Mutating a minibinder against DinB

The target is the damage-inducible protein DinB from Bacillales, possibly a single domain of it: MSTQILKNYEYHVWANKRVFTRLEELPEEILLQELSDVFPTIHAGLVHIYRVDTVWLSGMKGNSYEQIRELIVTVEEKTKGKSLKQLEAAFLELAEAYRTFLNSDVDWQAMKDFPNPKYGVLHASIEELIQHVVNHGTYHRGNITSMLRQLGHAGVSSDYVFYLYDVNK

The starting design is a minibinder of 72 residues: MTLDELKQKLRDAGYDVSKPAFQAFFEELARVERNGRLPRDDAMSAGAKFYRASDKEGQDAVIAVMFILIFS

The two are predicted to dock like this:
Amino acid sequence: MSTQILKNYEYHVWANKRVFTRLEELPEEILLQELSDVFPTIHAGLVHIYRVDTVWLSGMKGNSYEQIRELIVTVEEKTKGKSLKQLEAAFLELAEAYRTFLNSDVDWQAMKDFPNPKYGVLHASIEELIQHVVNHGTYHRGNITSMLRQLGHAGVSSDYVFYLYDVNK
Amino acid sequence: MTLDELKQKLRDAGYDVSKPAFQAFFEELARVERNGRLPRDDAMSAGAKFYRASDKEGQDAVIAVMFILIFS
């Protein structure tokens, strides 16, 4: 198992935690305040990260298309109208599922096929997909930080270098 | 994304969007449209609700749409 892959995923968890900690300092109504942005609300941005992370984990575990289609519906039902604390709990539960998978006997470099009806079959390794999960989360945390600033609130730095300052002390 | 862009993405993926199952869901999506666009979370939530209320053909149609929305 690659220690760098695990470290990259732990950064993703750490970065999500910093966003939740910042949002907990603010009135809960901020989550649902509407903007003309990538997401209509911060709540929608958080749910998008959760949804995409959930779908990728299911695909990496080799779940069938039928299992993934039910999961997509369940994710929407689970996240609709949830409070900040409930969303954070869902993120923590998902992180534990990722850790269980990442600590299993996974061949990180084995190429797998992930069909997509629009883009065709994606040929990628588990290692590359974890990198995508981390990159995708980083991208949208940037969107959320910008939305906070538009709403008149300081954002939060979740840059990788600040993770390194924390863990390499 | 607009509803027309979504329909085009489905056609590009090989779906026959003229089928009644697709048309029924597009009517639901039109109700959540804001400023000419489909808010992703509202469209996904509408999809989950429609899935639970539909037969297999409706379920297949809405899942195709939800997959496009996830990765767009």

All structures and binding changes here are a model's predictions for each variant, not measurements.

Q59M replaces Gln59 in binder helix 4, which only grazes the target's Arg69. Is the predicted binding stronger, weaker or unchanged? Weaker, so the starting design remains the current lead. Methionine also just brushes Arg69, and the contacts do not explain the drop.

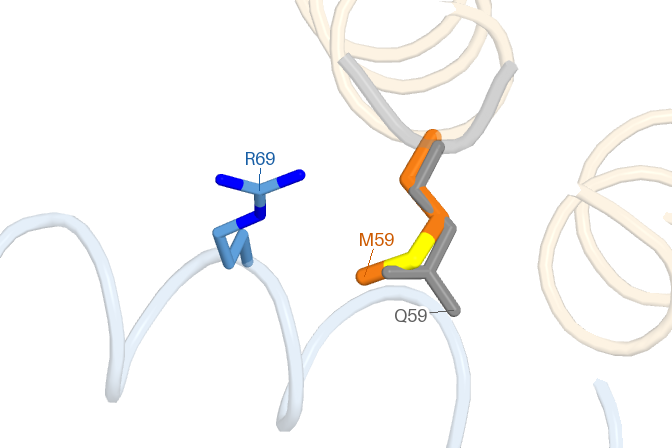
Q59M beside target Arg69, with the old side chain in gray, the new one in orange and target residues in blue. Only one of the repeated predictions is pictured each time, with dashes for its possible hydrogen bonds; the description keeps to bonds found in a majority of the models.

M44F changes Met44 in binder helix 3, which rests against the target's Arg51 and Glu76. Is predicted binding preserved? No, it is sharply reduced. The model cannot place this variant with confidence. A rigid ring may not fit where the flexible methionine does.

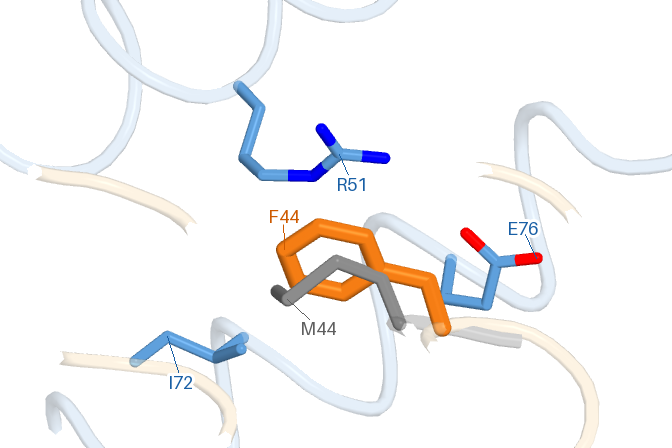
M44F with target Arg51, Ile72 and Glu76.

D41Y replaces Asp41 in binder helix 3, which touches the target's Ala44 and forms a salt bridge with its Arg51. Would the modelled complex be more or less stable? Much less stable. No reliable binding arrangement emerges, plausibly because tyrosine removes the charge pairing and adds bulk.

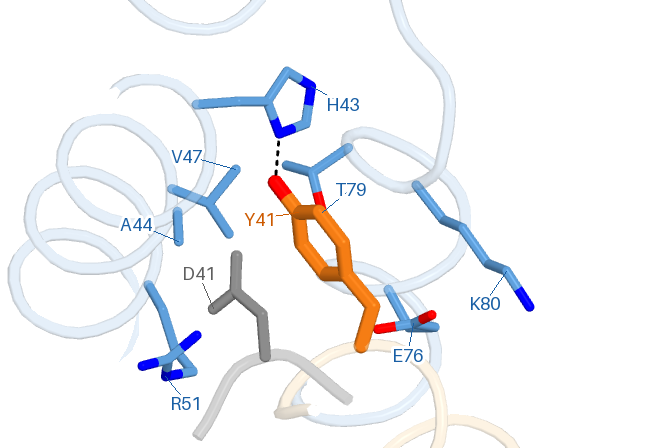
D41Y among target residues including Ala44, Arg51 and Lys80.

R34V removes the binder's loop residue Arg34, which pairs with the target's Glu34. Is that a predicted gain, loss or wash? A loss. Valine finds no lasting partner, and binder Ala48 loses contact with target Glu76. The missing salt bridge is a likely cause.

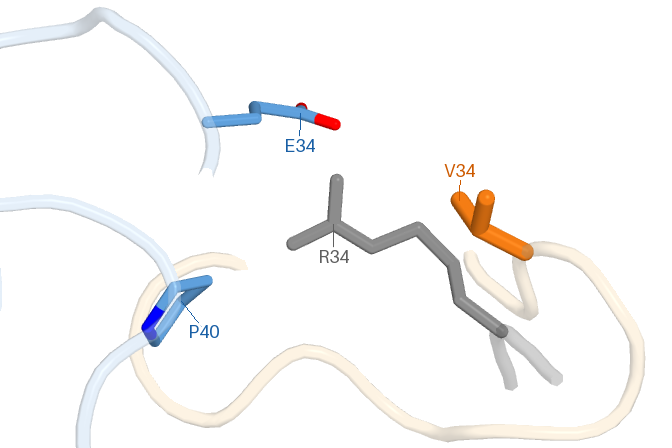
R34V with target Glu34 and Pro40.

R52M changes Arg52 in binder helix 3, which forms salt bridges with the target's Glu70 and Glu77. Should we expect a stronger binder, a weaker one or no change? A far weaker one is predicted, with no dependable placement on the target. Methionine is long but neutral, which suggests that this acidic patch needs a positive partner.

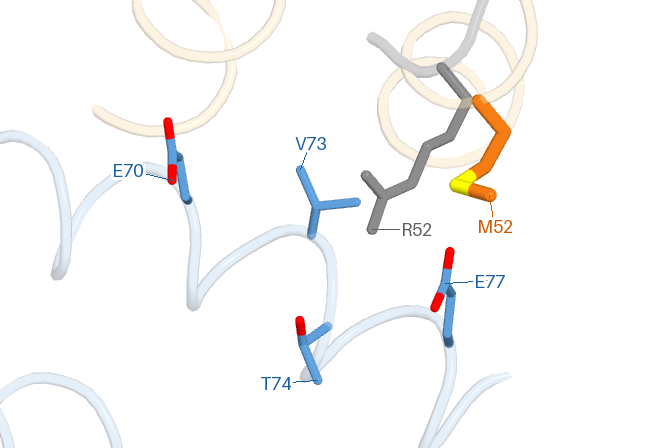
R52M with target Glu70, Val73, Thr74 and Glu77.

S45W replaces Ser45 in binder helix 3, which hydrogen-bonds to the target's Lys80. Is binding preserved in the model? Preserved and improved, making this the current lead. Trp45 lies against target Glu76, Glu77 and Lys80. Its broad ring probably covers the carbon stretches of these charged side chains, outweighing the lost hydrogen bond.

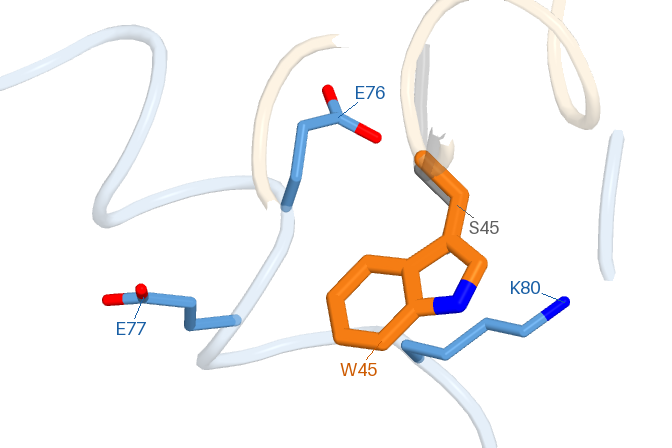
S45W with target Glu76, Glu77 and Lys80.

Y51Q changes Tyr51 in binder helix 3, which hydrogen-bonds to the target's Glu70 and leans on its Val73. Would the predicted complex be more or less stable? Less stable. Gln51 keeps Val73 and hydrogen-bonds to target Arg69 instead. Binder Ala48, Gln59 and Ile63 gain contacts, while Arg34 loses its salt bridge. The new contacts apparently cannot make up for the aromatic ring.

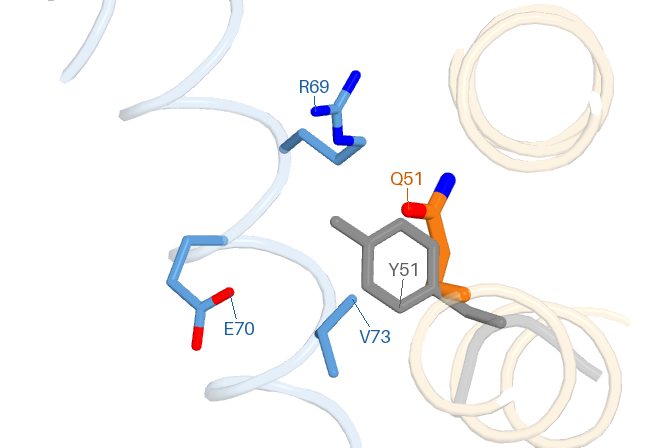
Y51Q with target Arg69, Glu70 and Val73.

M44L puts leucine in place of binder Met44, which sits against the target's Arg51 and Glu76. Gain, loss or wash? A predicted gain, and it joins S45W in the current lead. Leu44 keeps the same partners, while binder Asp42 gains a salt bridge to target Lys80 and binder Phe71 reaches target Val55. Compact leucine may seat the helix better than either methionine or the bulkier phenylalanine.

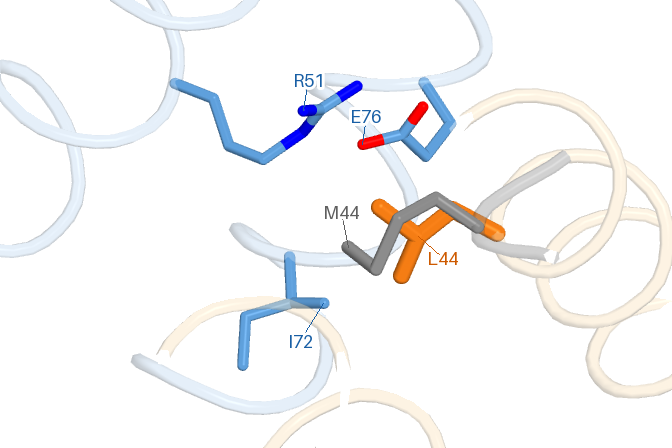
M44L with target Arg51, Ile72 and Glu76.

G47L adds a side chain at Gly47 in binder helix 3, which has no persistent target contact. Is the computed binding stronger, weaker or the same? Weaker. Leu47 does not engage the target either, and binder Lys9 is no longer close to target Lys118. Neither observation explains the result.

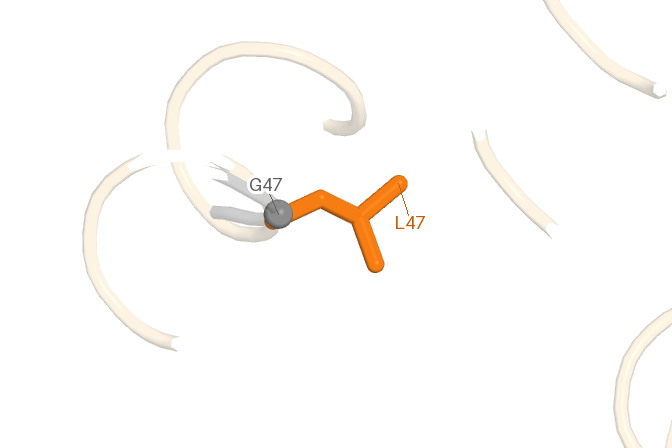
G47L, with no target residue near enough to draw.

D41I replaces binder Asp41, the neighbor of target Ala44 and salt-bridge partner of target Arg51. Does predicted binding hold up? No, it falls steeply, and the binder's position becomes uncertain. Both isoleucine and tyrosine fare badly here, pointing to a need for the negative charge, though aspartate's small size may matter too.

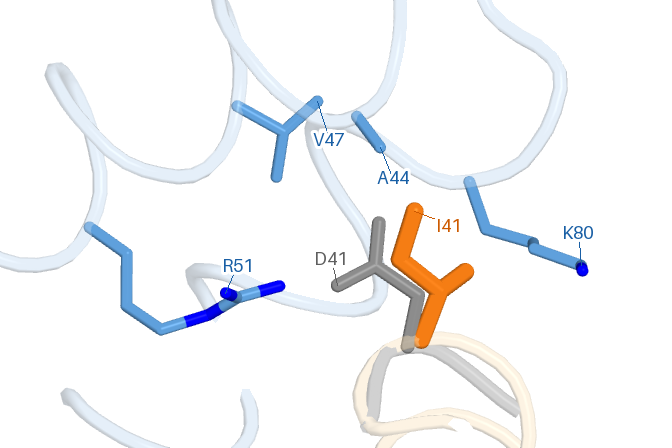
D41I laid onto the earlier design's pose, with target Ala44, Val47, Arg51 and Lys80.

K9P changes Lys9 in binder helix 1, which sits near another positive charge, the target's Lys118. Would the modelled complex be more or less stable? More stable, so the current lead takes on K9P. Pro9 just brushes target Pro117, while binder Ala13 gains contact with Pro117 and binder Phe71 with target Trp56. Relief of charge repulsion is a plausible reason, although proline may also reshape the helix.

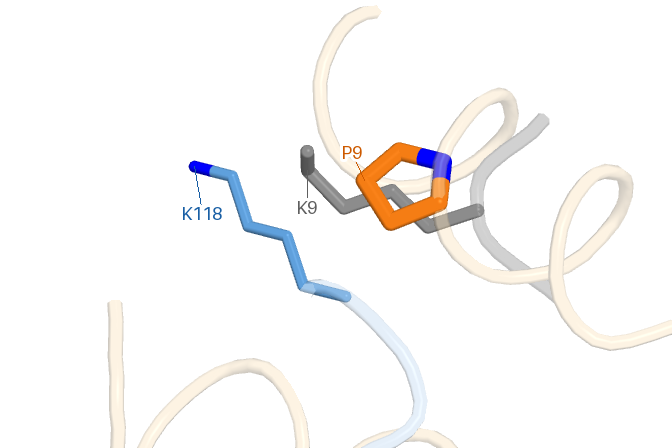
K9P with target Lys118.

G47L now goes into the design carrying Pro9, where binder Gly47 still has no regular target partner. Is it a predicted gain, loss or wash? A loss. Leu47 stays out of contact, though binder Ile63 now meets target Tyr65 and binder Ile68 meets target Lys118. The contacts offer no clear cause; leucine may crowd the binder's own fold.

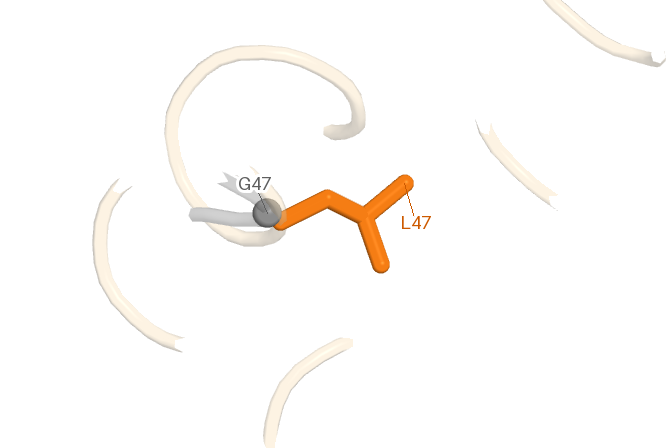
G47L, with no target residue within drawing range.

Q8R+Y51Q+K56E alters binder Gln8 in helix 1, which has no steady partner, Tyr51, which rests on target Val73, and Lys56 in helix 4, which lies near the like-charged target Arg69. Stronger binder, weaker binder or no change? Much weaker, by prediction. Arg8 and Glu56 make no lasting contact, and Gln51 shifts to Arg69. Binder Tyr15, Phe67 and Ile68 gain contacts, but Arg34 loses its salt bridge and Asp41 leaves target Ala44. Y51Q is a suspect given its earlier result, but this variant cannot separate the mutations.

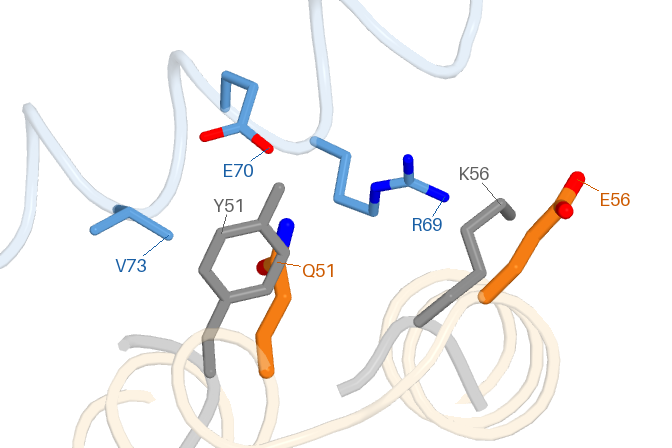
Y51Q and K56E with target Arg69, Glu70 and Val73.

L3I+D60E+F67L changes binder Leu3 in helix 1, which does not engage the target, and two residues in helix 4: Asp60, salt-bridged to target Arg69, and Phe67, set against target Ile68 and Ile72. Is predicted binding preserved? Yes, essentially, and the current lead stays as it is. Ile3 has no partner, Glu60 only grazes Arg69, and Leu67 keeps Ile72, while binder Met1 reaches target Lys118. The ring at position 67 appears dispensable in this combination.

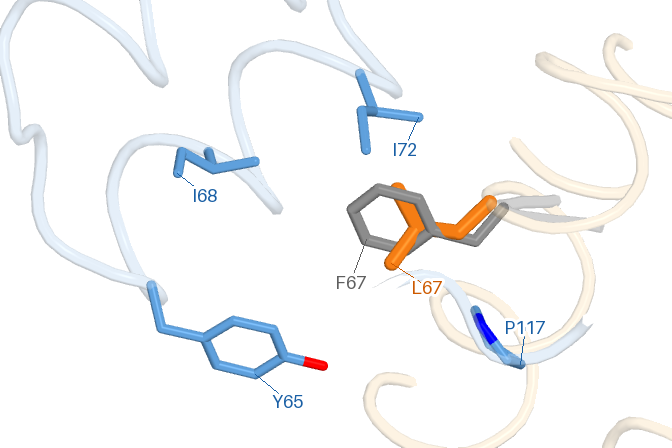
F67L with target Tyr65, Ile68, Ile72 and Pro117.

Y51Q goes alone into the current lead, where binder Tyr51 touches target Val73. Would the computed complex be more or less stable? Far less stable. Gln51 contacts target Arg69 and Val73 and hydrogen-bonds to the Arg69 backbone, and binder Tyr15, Ala48 and Gln59 add contacts. Again, these seem a poor substitute for tyrosine's flat surface, and this mutation could by itself account for the drop with Q8R+Y51Q+K56E.

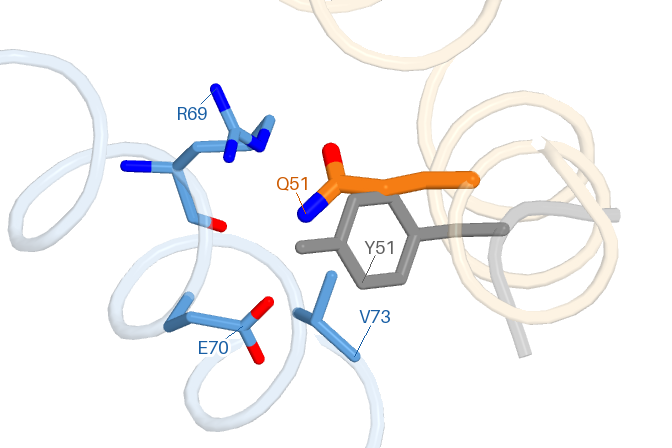
Y51Q beside target Arg69, Glu70 and Val73.

D60E+I63A+F67L reworks binder helix 4, where Asp60 pairs with target Arg69, Ile63 leans on that same arginine, and Phe67 covers target Ile68 and Ile72. Gain, loss or wash? A predicted gain, and all three mutations are kept. Glu60 lies along Arg69 and forms a salt bridge with it, Ala63 and binder Tyr51 also touch it, and Leu67 holds Ile72. Binder Lys56 is no longer near Arg69, while the Arg34 salt bridge and Asp41's contact with target Ala44 disappear. Alanine may make room for glutamate to engage Arg69, but the earlier combination also carried L3I, so the effect of I63A is not isolated.

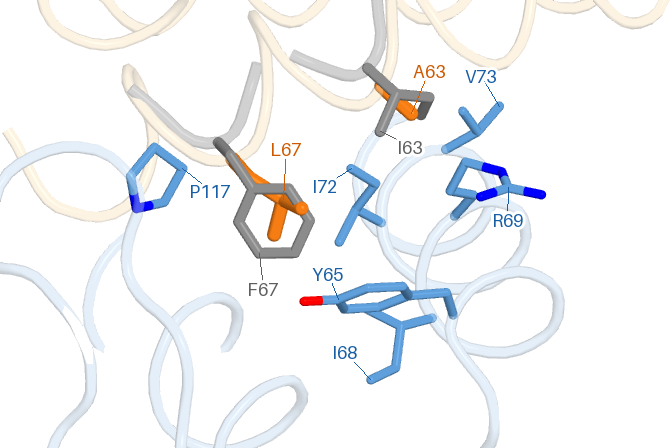
F67L and I63A among target residues including Ile68, Arg69 and Ile72.

The best design overall, K9P+M44L+S45W+D60E+I63A+F67L, has a confidently modelled interface and is predicted to bind far better than the start: MTLDELKQPLRDAGYDVSKPAFQAFFEELARVERNGRLPRDDALWAGAKFYRASDKEGQEAVAAVMLILIFS

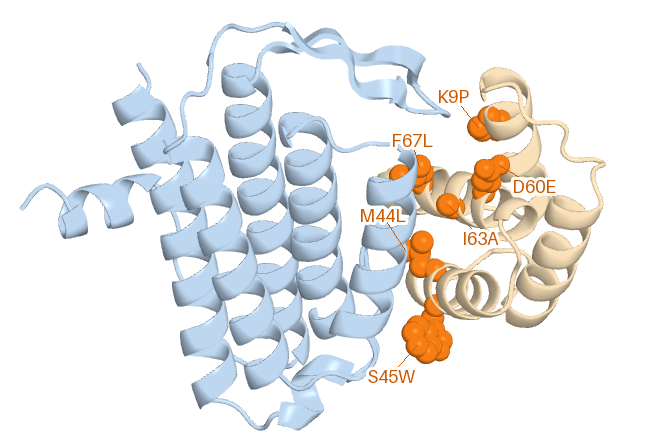
The whole final complex, with the target in pale blue, the binder in pale orange and side chains that differ from the start as orange spheres.

Against DinB, the predictions favor an interface carried by binder helices 3 and 4 and anchored by complementary charges: Asp41 for target Arg51, Arg52 for target Glu70 and Glu77, and an acidic residue at 60 for target Arg69. Around these, they favor leucine at 44, a broad tryptophan at 45 across target Glu76, Glu77 and Lys80, and tyrosine at 51 over target Val73. In helix 4, Glu60, Ala63 and Leu67 are favored as a set, and the nonpolar Met66, Leu67, Ile70 and Phe71 together cover the target's Val55, Trp56, Ile72 and Val73. Near target Lys118, uncharged proline at binder position 9 does better than lysine.

The predictions argue against uncharged replacements at binder positions 41 and 52, phenylalanine at 44 and glutamine at 51, and less severely against leucine at 47 and methionine at 59. They also prefer arginine to valine at 34, even though its salt bridge is absent from the best design.